How does a small helical protein grip a surface where greasy side chains lie among charged ones? Burying the first kind is generally favorable, while stripping water from the second has a cost. That is the problem posed by a largely helical site on general odorant-binding protein 99a-like, from the nasuta subgroup.

Target sequence: MFKYFVVCLALCSLADGERVQESGSEIIPNIEKCIKEYPLTAEVIAQIKRMEIPDLPEMRPFLLCLSLAMDIFFIPEGFDVDRLDDVIVTDLSQDEKLQIIHKCVDRNEQKSPAGEWAFRVHKCLVTSKIGDLARAKKAEA

Starting minibinder, 75 residues: MEKESKASKVLALMEKAANGEKLTEEEKEEIAKILKEVKENPEEKASFLAEMEEAFKKGRVTYAQIIMLLLALRD

Modelled complex:
Amino acid sequence: MFKYFVVCLALCSLADGERVQESGSEIIPNIEKCIKEYPLTAEVIAQIKRMEIPDLPEMRPFLLCLSLAMDIFFIPEGFDVDRLDDVIVTDLSQDEKLQIIHKCVDRNEQKSPAGEWAFRVHKCLVTSKIGDLARAKKAEA
Amino acid sequence: MEKESKASKVLALMEKAANGEKLTEEEKEEIAKILKEVKENPEEKASFLAEMEEAFKKGRVTYAQIIMLLLALRD
């Protein structure tokens, strides 16, 4: 009862009241493919809902798939800073938000596989002040 | 007047929460009930998600909300 409800809504509410226009059409089918192709356990899903990214092999292809589906990651150039700025909702100032994005986004000079690259950037963002505020806002809900 | 869909009910409650209002226990239970019903009926799931896609295109829901809904509705 509360478990279904709290989990879904609390994370949705943490997306903040500001509505950000996202690009792309047919976003739901593309994200559904990722969830279907890279299944996650209930425990991993609970971690994601708490704004955590566990360091697990299955997280890498899942996050890559999501990043491609959301049009924030492109081959070969990697994450697009402007598109990341568009999809990230935070109470930080715009300057601080962009500083964190630039710190976390890298050009893959070490030539990691794309999944490892995507995981690295997402992990950096979720453990930054962006992630800290998101988790604090969820705790208040 | 058209009858209110399950997606419209969930969207209204999500917007209430997004505007800083706390949902009552009854409102929280209503969302959980709707999501369970939608998850168990493929035709209702397809209709629900089509409305969520429209809401996303209009800026009423975010990527994070869509991802969380899809994770909640997965088999």

Every structure and outcome here reflects how a prediction model sees the interface; none is measured at the bench. Each variant is made from the best design so far, the parent, and compared with it. Mutations are always in the binder, which initially meets the target mainly through helices 3 and 4.

The first variant, K28→I with E53→D, ranks far worse than the starting design. Binder K28 has no steady contact, whereas E53, on helix 3, hydrogen-bonds to the backbone of target E26, I27 and I28. Aspartate may be too short to keep those bonds, but the variant cannot be placed reliably, and either mutation could be responsible.

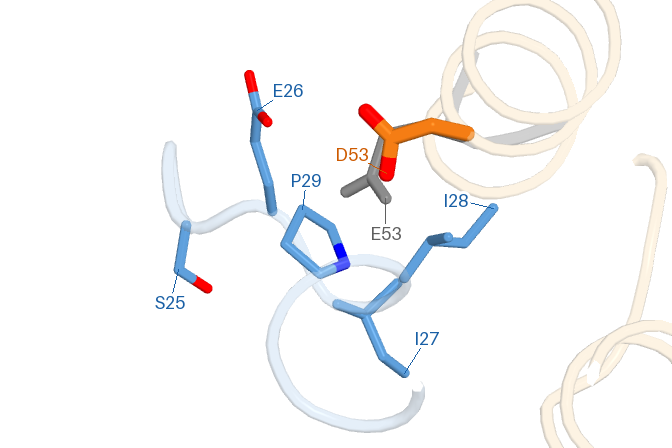
E53→D beside target E26, I27 and I28, with the old side chain gray, the new one orange and target residues blue. Only one of the repeated predictions is pictured each time, with dashes for its possible hydrogen bonds; the text follows the consensus of the predictions, so the two can differ.

Y63→V with A72→M leaves predicted affinity about the same. On helix 4, valine keeps tyrosine's packing against target I27, M70 and V87 but loses its hydrogen bond to the M70 backbone. Methionine reaches target F5, and the binder shifts. The aromatic ring seems dispensable, unless new contacts mask its loss. The parent stays.

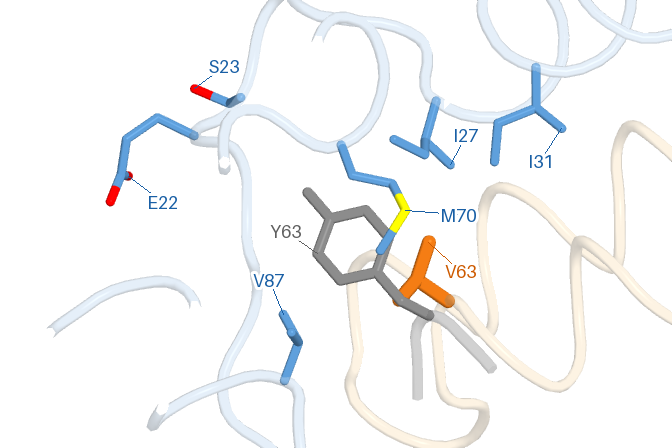
Y63→V among target I27, M70 and V87.

The ranking is also essentially unchanged by K22→H with A32→G, and neither is kept. The loop histidine only grazes target E140 and A141, while binder position 32, on helix 2, has no lasting contact before or after.

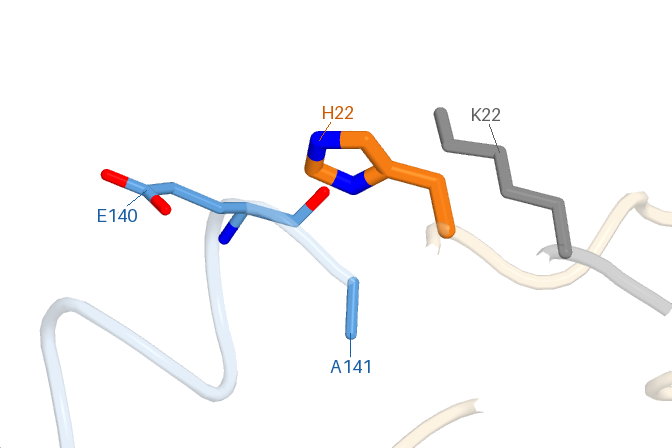
K22→H near target E140 and A141.

With A64→F and A72→D, predicted affinity is far higher, and this variant becomes the parent. Both mutations lie on helix 4, where the alanines offer little or no contact. Phenylalanine now rests against target M51, and aspartate forms a salt bridge with target K49. Added nonpolar burial and charge pairing plausibly outweigh the loss of binder R74's hydrogen bond to the target L40 backbone, though their shares cannot be separated.

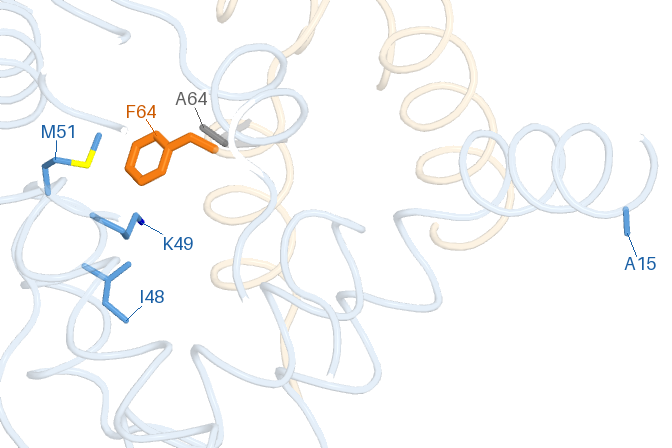
A64→F with target I48, K49 and M51.

F56→Y with D75→S ranks worse than this new parent. Either ring at position 56, on helix 3, lies against target I27, and neither terminal residue holds a contact. The added hydroxyl may suit that nonpolar neighbor poorly, but the contacts give no clear explanation.

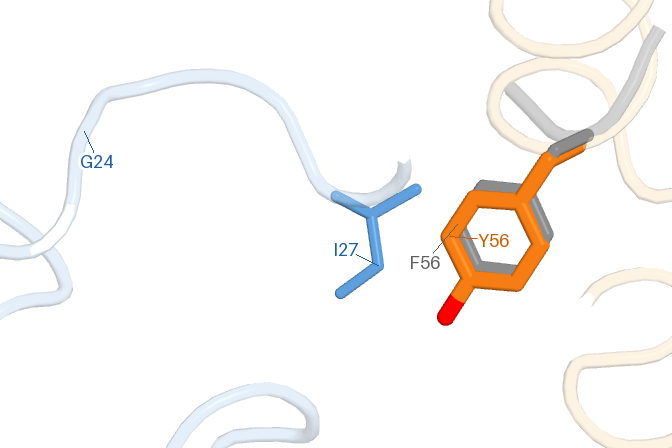
F56→Y beside target G24 and I27.

Predicted affinity is far lower for F64→I with M68→S. Isoleucine still meets target M51, but serine scarcely reaches target K49, against which the methionine packs. Lysine's long hydrocarbon stem is itself a packing surface, so lost coverage there may matter, as may the missing ring.

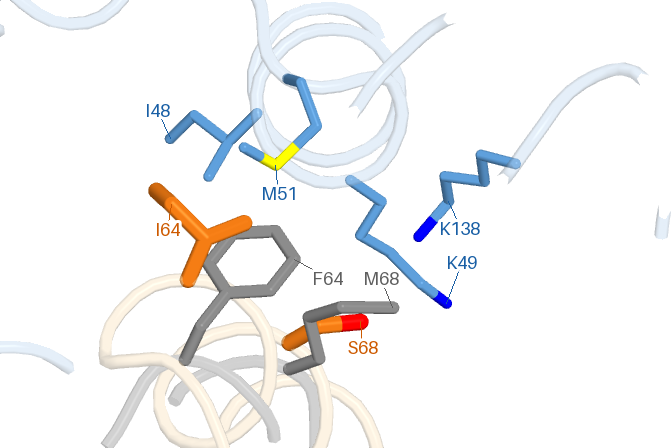
F64→I and M68→S with target I48, K49 and M51.

Y63→P with I67→T ranks better, and both mutations are carried forward. Proline retains contact with target I27, M70 and V87, and threonine with target I31 and L66. What changes is how the binder sits: its F64 moves from target M51 to M70 and V87, and its K28 gains a hydrogen bond to the target A141 backbone. Proline is often tolerated at the start of a helix, as here, and the smaller side chains may let helix 4 settle more favorably.

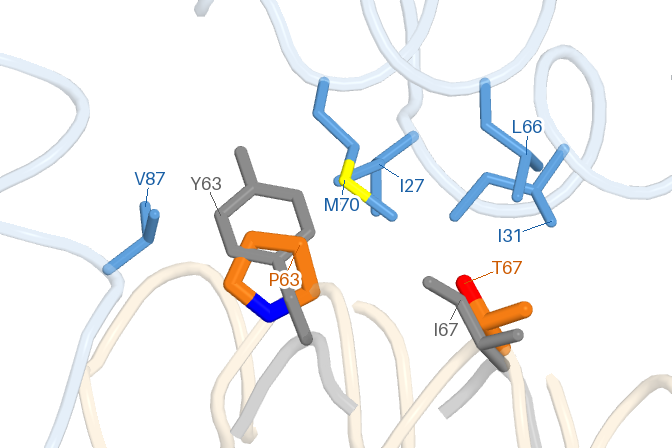
Y63→P and I67→T among target I27, I31, L66, M70 and V87.

L70→G with R74→M ranks far worse. In the parent, L70 covers target I28, I31 and E32, and R74, just beyond helix 4, leans on target I45. No dependable arrangement emerges for the variant. Glycine removes a side chain and loosens helices, making it a plausible, though unproven, cause.

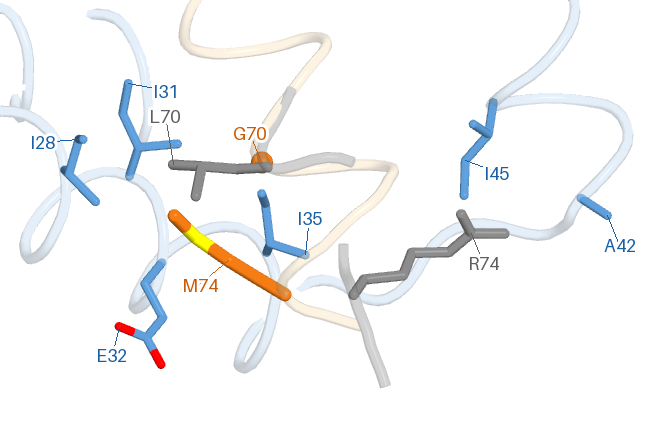
L70→G and R74→M with target I28, I31, E32 and I45.

For P63→I with L70→Q, predicted affinity is much lower. Isoleucine trades target V87 for I31. Glutamine hydrogen-bonds to target E32 and the I28 backbone, while binder K28 loses its bond to target A141. New hydrogen bonds need not be gains: these may fail to repay the cost of putting an amide against the target's isoleucines.

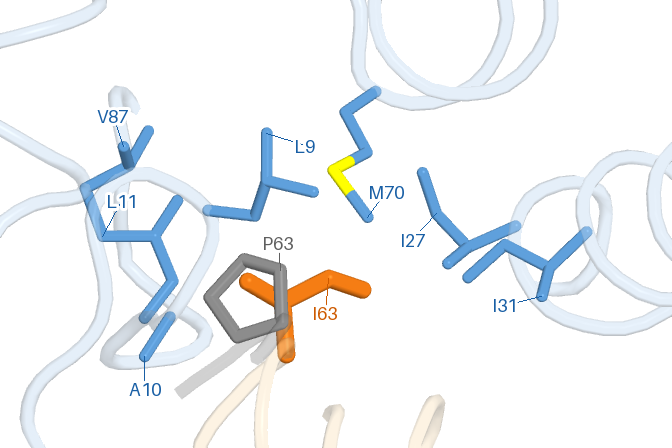
P63→I among target I27, I31, M70 and V87.

The variant carrying K28→E and E53→L ranks worse. Position 28 lets go of the target A141 backbone, and leucine, unable to reproduce E53's hydrogen bonds to target I27 and I28, lies against target S25 instead. The salt bridge from binder K57 to target E26 also disappears. Losing these polar anchors probably outweighs relieving the repulsion between binder E53 and target E26.

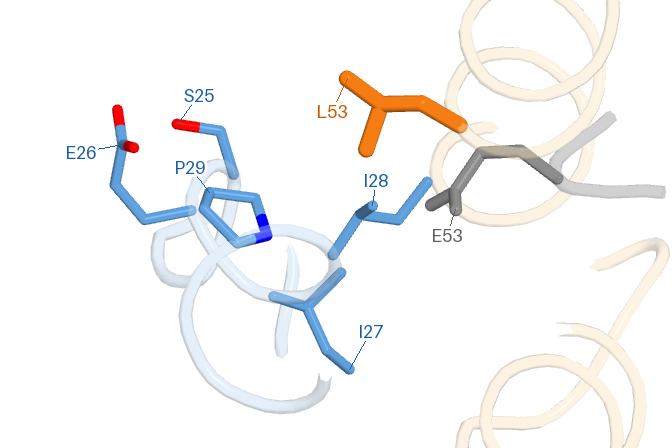
E53→L beside target S25, E26, I27 and I28.

F56→D together with L71→R gives far lower predicted affinity. The parent's F56 contacts target I27, and its L71 contacts target I35 and I45. The variant's placement is uncertain, but both mutations put a charge where a hydrophobic side chain meets isoleucine, a likely desolvation penalty.

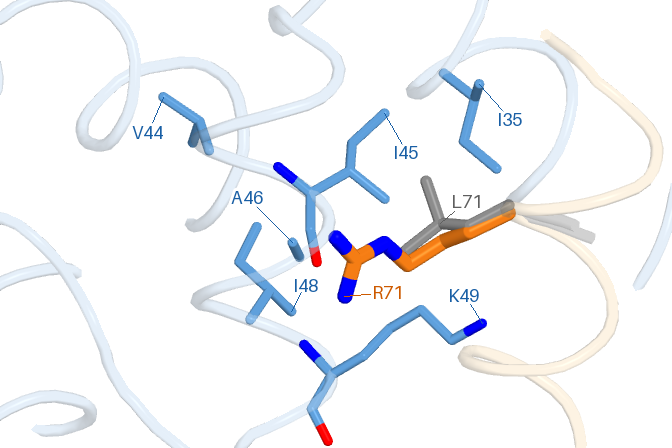
L71→R, overlaid on the parent's pose, near target I35 and I45.

A18→L with L49→F ranks far worse. On helix 1, position 18 keeps its backbone hydrogen bond to target K137 and adds contact with target V89; on helix 3, position 49 still meets target I28. The contacts do not explain the drop, although the larger side chains may fit poorly.

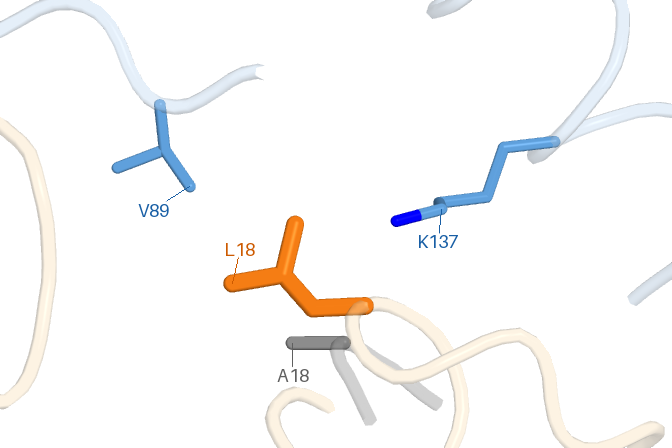
A18→L with target V89 and K137.

Combining L49→V with F64→I makes predicted affinity much lower. Valine still touches target I28, but isoleucine holds only target V87 and gives up M70. Binder E53 also loses its bond to the target I27 backbone. Both variants containing F64→I fare badly, suggesting that the ring matters, though each carries another mutation.

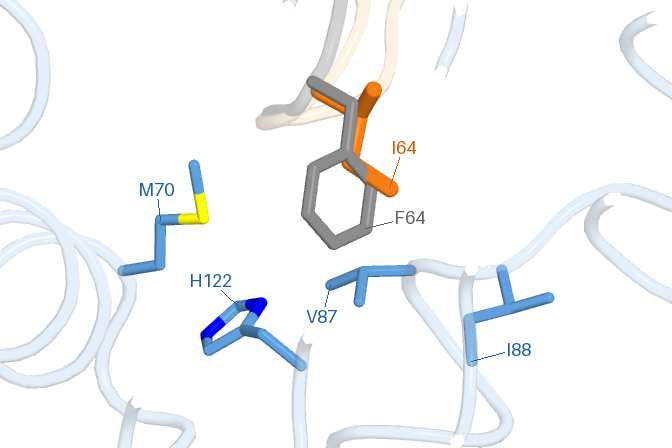
F64→I among target M70, V87, I88 and H122.

K22→R with D72→P ranks worse. Arginine, like lysine, merely brushes target E140, whereas proline removes the salt bridge to target K49. That loss is the likelier cause, perhaps compounded by placing proline late in helix 4, where it interrupts backbone hydrogen bonding.

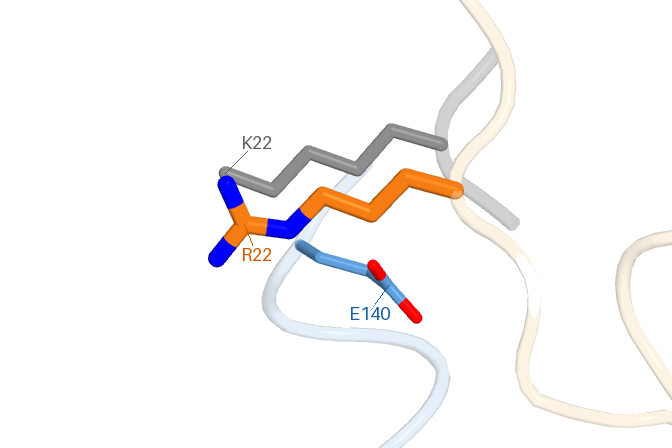
K22→R near target E140.

Predicted affinity is far lower with T62→M and R74→L. Methionine, in the loop before helix 4, turns a glancing contact with target V87 and V89 into packing. Leucine meets target E32 and I35 in place of arginine's partner, I45. Extra hydrophobic contact is evidently no guarantee; the accompanying shift of the binder or the lost positive charge may be responsible.

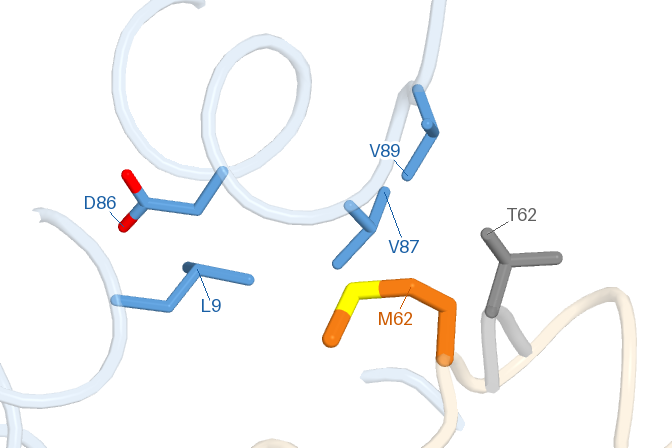
T62→M beside target D86, V87 and V89.

E53→W with R74→G ranks far worse, and the model finds no convincing placement for it. Tryptophan cannot accept hydrogen bonds from the target I27 and I28 backbone as glutamate can, and glycine has no side chain to lay against target I45. Either loss could contribute.

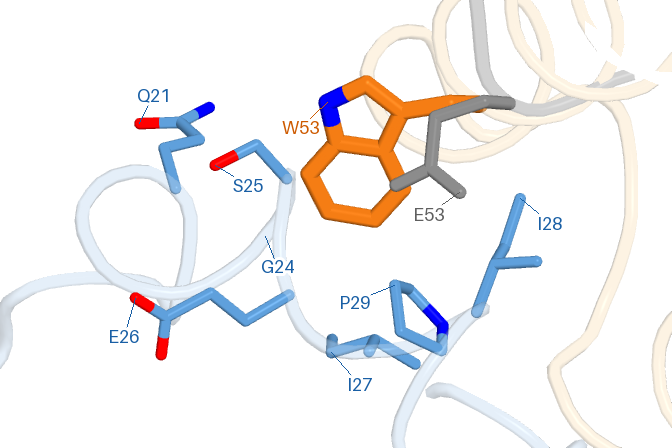
E53→W with target E26, I27 and I28.

The best design overall carries Y63→P, A64→F, I67→T and A72→D, and its predicted affinity is far higher than that of the starting design.

Final sequence: MEKESKASKVLALMEKAANGEKLTEEEKEEIAKILKEVKENPEEKASFLAEMEEAFKKGRVTPFQITMLLLDLRD

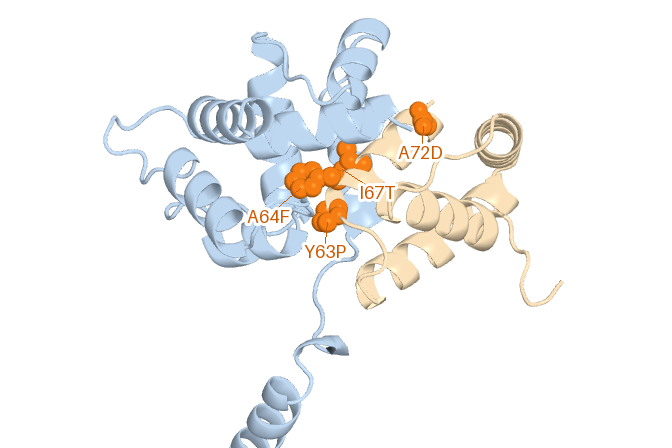
The final complex, with the target pale blue, the binder pale orange and side chains that differ from the start as orange spheres.

The predictions favor a mostly nonpolar binder face with well-placed polar partners around it. On helix 4, that means aromatic F64 against target M70 and V87, compact P63 and T67 alongside, M68 against target I48 and K49, and L70 and L71 over target I28, I31, I35 and I45. Helix 3 adds L49 and F56 against target I28 and I27. Among charged residues, the preferred design has E53 bonding to the target backbone, D72 and K57 pairing with target K49 and E26 respectively, K28 reaching target A141, and R74 resting on target I45.

Because the mutations come in pairs, these individual preferences remain inferences. Taken together, the predictions argue against replacing binder E53 or R74, resizing L49, exchanging F64 for isoleucine, breaking the D72 salt bridge, or putting polar or very small residues at positions 56, 68, 70 and 71.